Side-chain changes in a minibinder against UbiX

A phenylalanine stands out from a loop of the target, the flavin prenyltransferase UbiX from the Terrabacteria group, in a largely hydrophobic site that also includes a strand edge and a lysine and arginine near a tryptophan. All structures and binding outcomes here were computed, and none was measured.

Target sequence: MPESSVRPRRIVVGVSGASGAALGLECLKCLRQAGAESALVVTRGGEITIEQELGMTLDEFATHADVVYDNKNIGAAIASGTYPVDGMIVAPCSMKTLAGIASGYSDNLLLRAADVQMKEQRRLVLMVRETPFSAIHVDNMARLARVPGVMLMPPMLTFYNGPATLDDAVHHIAAKALEAVGVSCANYKRWS

Starting minibinder, 84 residues: SNVLDDIKANVSDEAAQYDKNDPKVTLIAAFAIFQEQNSDDDWDVIVMVVYEPKATGLWLADHYLFNVLIDENGDFNVKLLGKI

Predicted structure:
């Protein structure tokens, strides 16, 4: 094995107000298990969904992250391109957050951090939850899908190579998002 | 220059072909939304297809998983693995 010094990867995890707070939680757990540093930012809508879906307070949820930022603190380290970040996952990504990213309207820290990833040509994974779609939703998704390093990942519950439980499906989706930002996750099963 | 963009373009066209053959729906958009490299020349790609059923007029999406092999001539060989 080559002797090299590689700092742990640092991944920003954003949680916005869409169904699927368990996806954000699993991303944080997998990052910790993989030895990657997580930097968490949660929107107000994300706080609500964490409490409603997981029965956790934001403080309990945040114990799974290494660093926690206030979404109102636009002066935080992750708002600067000079702060070393290896990628970002927004799990889940609401249509409001998607629109903010697609328009470059960086009104809060989560949106600013996502903008920094695109500017710095780093990986940005968006777990988009919505159906049915408006024409605006489709236009925003199509625009972002063309941005180098941006991946729109549907948080699908069913796979053709079938996880056995909901927890297995959530883990598989989180693991795929981690792989997209360069973090290897245990028990990941490739699609083919 | 960007192999990923080439893969997205090729796979999006293939997915649109499958949905264009259903006269009960109107194709709205198709684009690659996720890809995973299995090896240097072997990719799995998820294509999102947005469609409008005549019955509802709502914009819905199906997702298709494709395998893309890049052969020795640099040509893409696309195989549908299934709807997800």
């Amino acid at each position: 094995m080559p002797e090299s010094s590689v700092r742990p990867r640092r991944i920003v995890v954003g949680v916005s107000g869409a169904s699927g707070a368990a996806l954000g939680l699993e991303c944080l757990k997998c990052l910790r298990q993989a030895g990657a540093e997580s930097a968490l930012v949660v929107t107000r809508g994300g706080e609500i969904t964490i409490e409603q879906e997981l029965g956790m307070t934001l403080d309990e949820f945040a114990t799974h992250a290494d660093v926690v930022y206030d979404n109102k603190n636009i002066g935080a380290a992750i708002a600067s391109g000079t702060y070393p970040v290896d990628g970002m996952i927004v799990a889940p990504c609401s249509m409001k957050t998607l629109a903010g990213i697609a328009s470059g309207y960086s009104d809060n820290l989560l949106l600013r951090a996502a903008d920094v990833q695109m500017k710095e040509q780093r990986r940005l994974v968006l777990m988009v939850r919505e159906t049915p779609f408006s024409a605006i939703h489709v236009d925003n998704m199509a625009r972002l899908a063309r941005v180098p390093g941006v991946m729109l990942m549907p948080p699908m519950l069913t796979f053709y190579n079938g996880p056995a439980t909901l927890d297995d499906a959530v883990h598989h989706i989180a693991a795929k998002a981690l792989e997209a930002v360069g973090v290897s996750c245990a028990n990941y099963k490739r699609w083919s | 220059s960007n192999v990923l963009d080439d893969i997205k373009a090729n796979v999006s066209d293939e997915a649109a072909q499958y949905d264009k053959n259903d006269p009960k729906v109107t194709l709205i958009a198709a684009f690659a939304i996720f890809q995973e490299q299995n090896s240097d020349d072997d990719w799995d790609v998820i294509v999102m297809v947005v469609y409008e059923p005549k019955a509802t007029g709502l914009w819905l999406a199906d997702h298709y998983l494709f395998n893309v092999l890049i052969d020795e001539n640099g040509d893409f060989n696309v195989k549908l693995l299934g709807k997800i």

The binder lay with its sheet against the site, making backbone hydrogen bonds from I33 to target L152 and from W59 to that phenylalanine, target F133. Each candidate was built on and compared with the parent sequence, the best design up to that point. Residues are the binder's unless marked as the target's.

The first candidate, F31Y, added a hydroxyl to a first-strand ring that rested on target M141, A142 and A145. The predicted verdict was strongly detrimental. No reliable pose emerged, perhaps because this nonpolar helix face offered the hydroxyl neither room nor a partner.

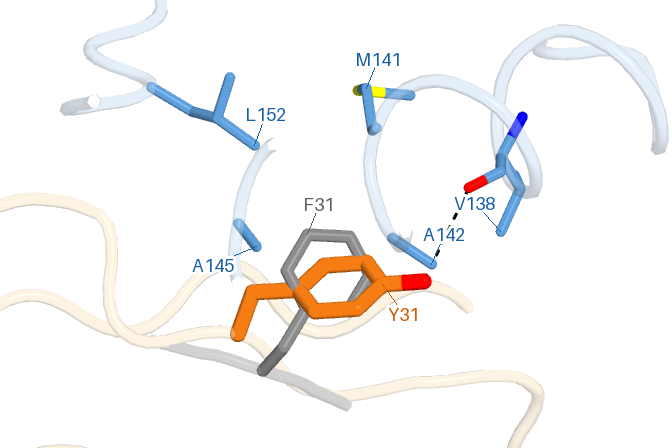
F31Y, with the old side chain gray, the new one orange, and target V138, M141, A142, A145 and L152 blue. Dashes in these pictures mark polar contacts in a single prediction; only those that persist from model to model count as bonds in the text.

L58P replaced a third-strand leucine that touched target P132. Computed binding was much weaker, and the binder could not be placed with confidence. Proline lacks an amide hydrogen and restricts the backbone, so it may have distorted the strand beside W59.

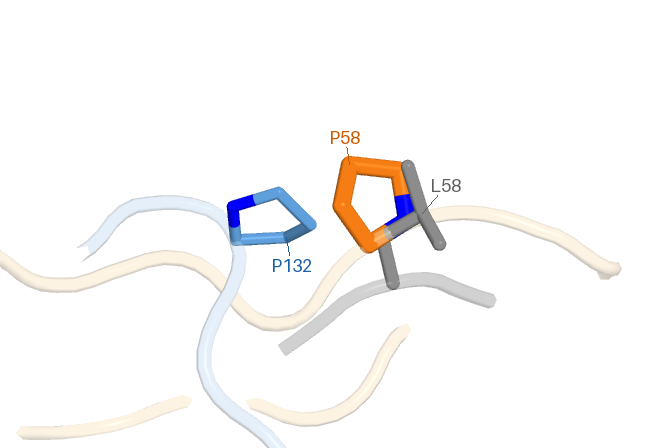
L58P beside target P132.

F31P+D44L changed the ring lying on target M141, A142 and A145, along with a second-strand aspartate that grazed target W191 and S192. The prediction marked the pair as sharply affinity-reducing. The pose was uncertain. Trading the ring for a strand-breaking proline was a plausible cause, though neither change was tested alone.

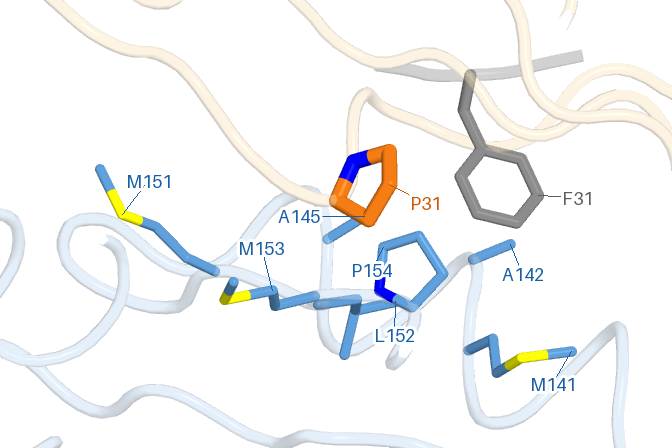
F31P laid onto the parent's pose, near target M141, A142, A145 and L152.

M48I+L60T altered a second-strand methionine against target F133 and M141 and a third-strand leucine against target P132. Predicted binding showed a large decrease, with no dependable pose. Branched isoleucine may have lacked methionine's reach, or threonine may have covered the proline poorly.

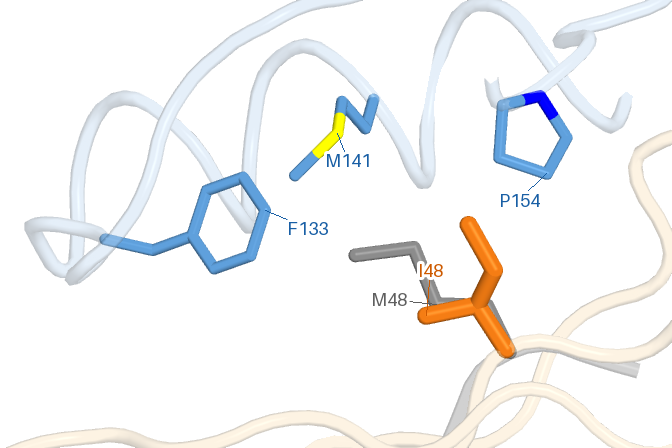
M48I laid onto the parent's pose, with target F133, M141 and P154.

E36D shortened a first-strand glutamate that formed salt bridges with target K176 and R190 and a hydrogen bond with target Y188. With this change, affinity was expected to fall steeply. No convincing complex formed. The charge was the same, which suggested that reach mattered.

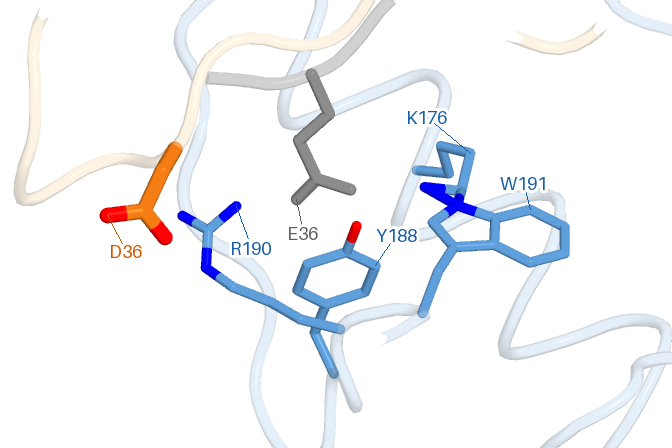
E36D laid onto the parent's pose, with target K176, Y188 and R190.

I84N changed the terminal residue, on the fourth strand, which only brushed target M156, T158 and Y160. It greatly improved modelled binding, and this candidate became the parent sequence. N84 settled against target L157 and F159, and I46 also reached target F159. Target R190 left E36, gaining a contact with N38 and a salt bridge with D44. A polar terminus may have let this end of the sheet seat better, so the benefit probably extended beyond one side chain.

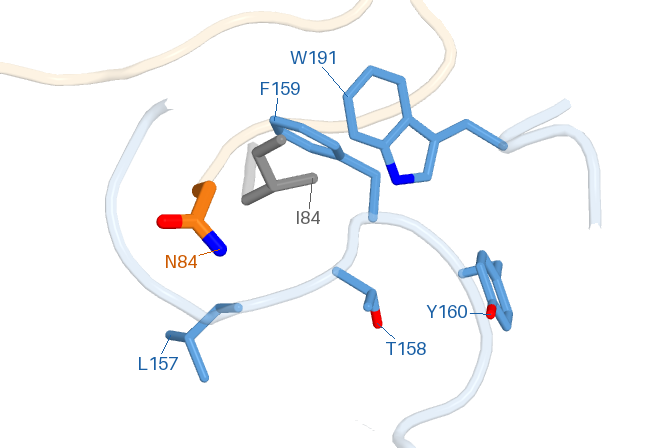
I84N among target L157, T158, F159 and Y160.

A61M+N84L enlarged a third-strand alanine touching target F133 and replaced the new asparagine against target L157 and F159. The pair was judged highly detrimental to predicted binding, and its placement was unreliable. Methionine may have crowded target F133, or leucine may have undone the benefit of a polar terminus.

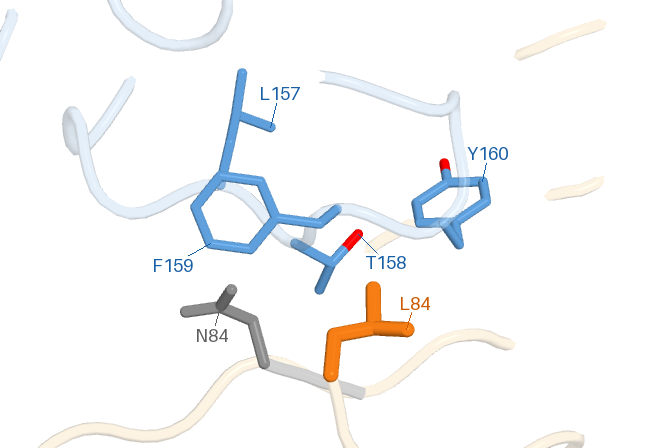
N84L with target L157, T158, F159 and Y160.

F31W enlarged the ring that met target M141, A142 and A145. Binding was computed to be far weaker, with no trustworthy pose. Together with the tyrosine result, this suggested a space closely matched to phenylalanine.

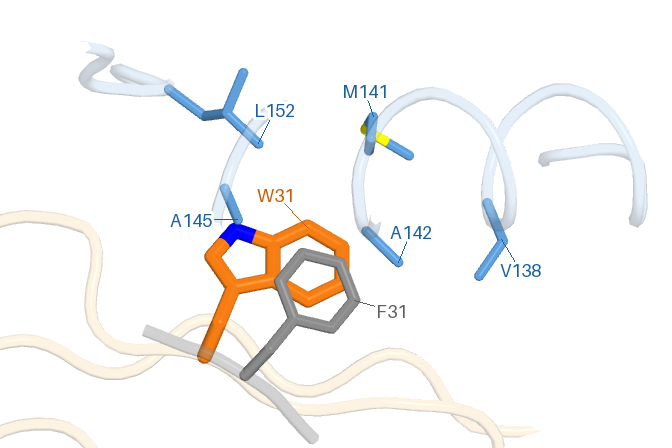
F31W facing target M141, A142 and A145.

F34W enlarged another first-strand ring, which lay against target M151, M153, A180 and W191. It was predicted to be about affinity-neutral and was not carried forward. The tryptophan kept the first three contacts and exchanged target W191 for target V125 and K176, while E36 regained its salt bridge with target R190. This patch apparently had room for either ring.

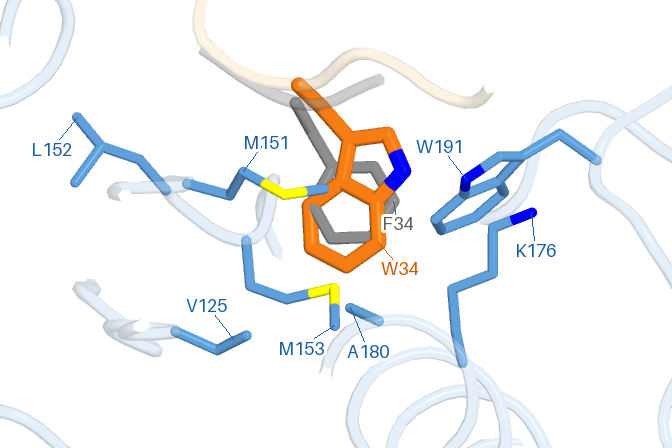
F34W with target V125, M151, M153, K176, A180 and W191.

I33W changed the first-strand residue that paired with the backbone of target L152 and packed against target L152 and P154. Modelled binding dropped heavily, and no pose was secure. The bulky indole may have held the two strands too far apart to pair.

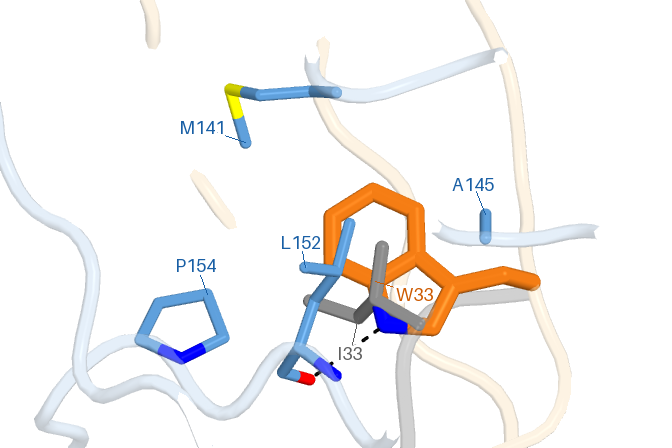
I33W near target M141, A145, L152 and P154.

N38Y replaced a first-strand asparagine that touched and hydrogen-bonded to target R190. Affinity was expected to rise, and the change joined the parent sequence. The tyrosine stayed against target R190 but hydrogen-bonded to target Y188, while E36 gained packing with target K176. A ring probably offered the arginine a broader surface to lie on.

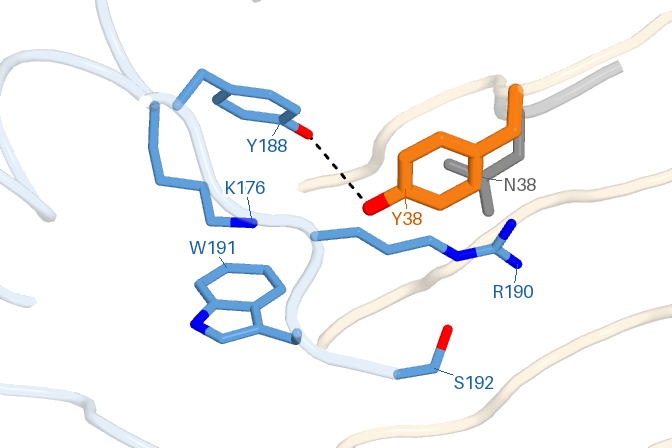
N38Y with target K176, Y188 and R190.

E36D+Y38M changed the glutamate engaging target K176 and Y188 and the tyrosine engaging target Y188 and R190. Relative to the parent sequence, the pair reduced predicted binding. D36 kept the salt bridge and hydrogen bond but no longer packed against target Y188. M38 still touched target R190, without the hydrogen bond to target Y188. Aspartate could evidently reach its partners here, though perhaps less snugly, and either change could have caused the loss.

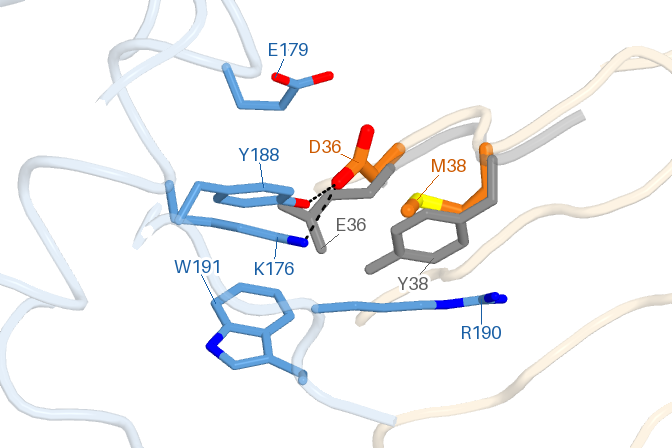
E36D+Y38M with target K176, Y188 and R190.

P53D+H63Y replaced a second-strand proline with no consistent target contact and a third-strand histidine against target P154 and L157. The computed verdict was beneficial, and both changes entered the parent sequence. Y63 kept those contacts and added target M156, D53 found no steady partner, and Y38 lost its hydrogen bond to target Y188. Wider coverage of the nonpolar loop was a plausible reason, but removing a strand proline could also have helped the fold.

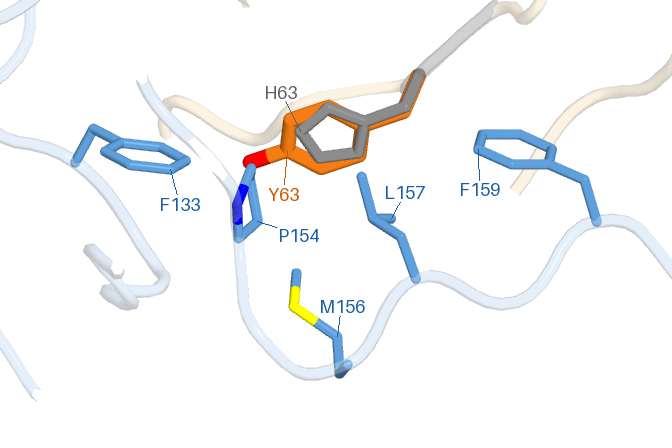
H63Y with target P154, M156 and L157.

F31N+K83L exchanged the ring on target M141, A142 and A145 and a fourth-strand lysine that skimmed target F159. The prediction classed the pair as severely affinity-reducing, and the pose was unresolved. A small polar residue probably suited the nonpolar helix poorly, although K83L may have contributed.

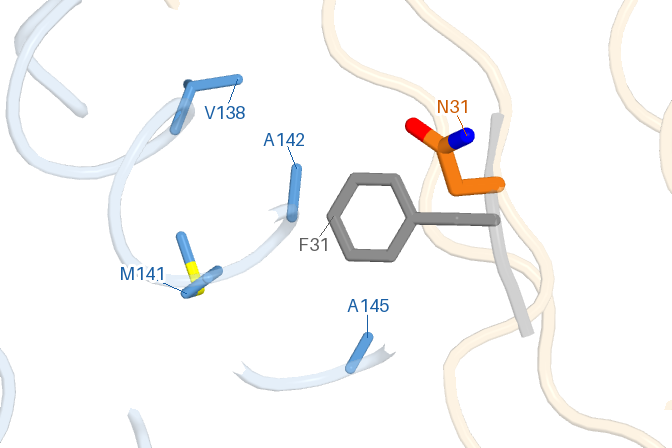
F31N facing target V138, M141, A142 and A145.

V50Y enlarged a second-strand valine that touched target V138. Predicted binding decreased greatly. Y50 still met target V138, but the binder shifted, bringing L4 against target G149 and M151 and D5 against target P148. I33 lost its backbone bond to target L152, and F34 lost target M153 and K176. The larger side chain seemed to lever the sheet out of position.

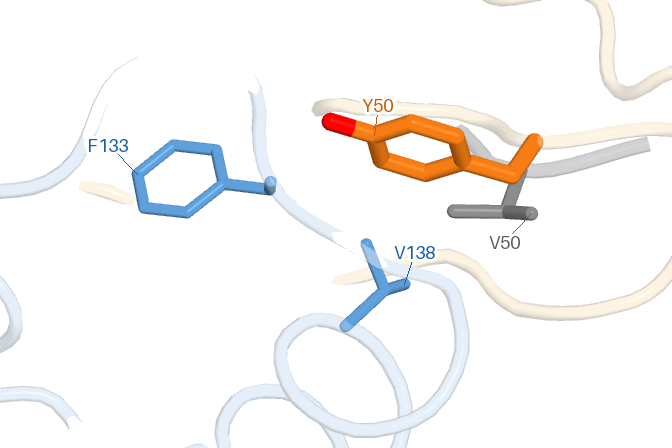
V50Y with target F133 and V138, the old binder laid onto the new pose.

The best design overall carried N38Y+P53D+H63Y+I84N. It had a confidently modelled interface and ranked far above the start in predicted binding.

Final sequence: SNVLDDIKANVSDEAAQYDKNDPKVTLIAAFAIFQEQYSDDDWDVIVMVVYEDKATGLWLADYYLFNVLIDENGDFNVKLLGKN

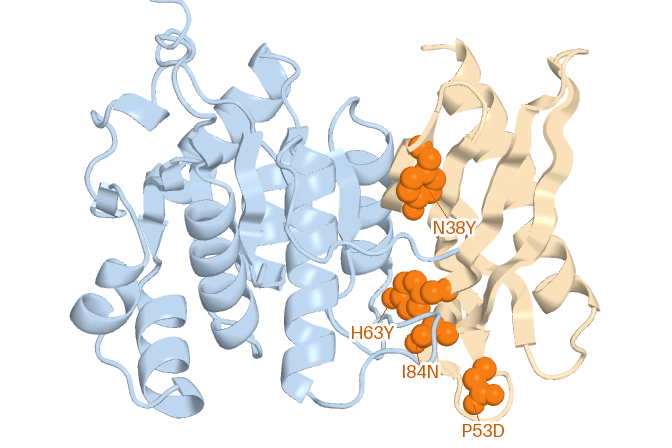
The final complex, with the target pale blue, the binder pale orange and side chains that differ from the start as orange spheres.

The predictions favored a sheet held by backbone bonds from I33 to target L152 and from W59 to target F133, surrounded by closely fitted nonpolar side chains. That meant phenylalanine at 31 against the target helix, isoleucine at 33, valine at 50, and phenylalanine or tryptophan at 34. M48, L60 and A61 also looked worth keeping, though they were changed only in pairs. Around this core, the predictions preferred glutamate at 36 for target K176 and Y188, tyrosine at 38 for target R190, and asparagine at 84, which in the final model hydrogen-bonded to the backbone of target T158. Tyrosine at 63 was favored in company with D53. They argued against replacing F31, adding aromatic bulk at 33 or 50, shortening E36 and putting proline at 58.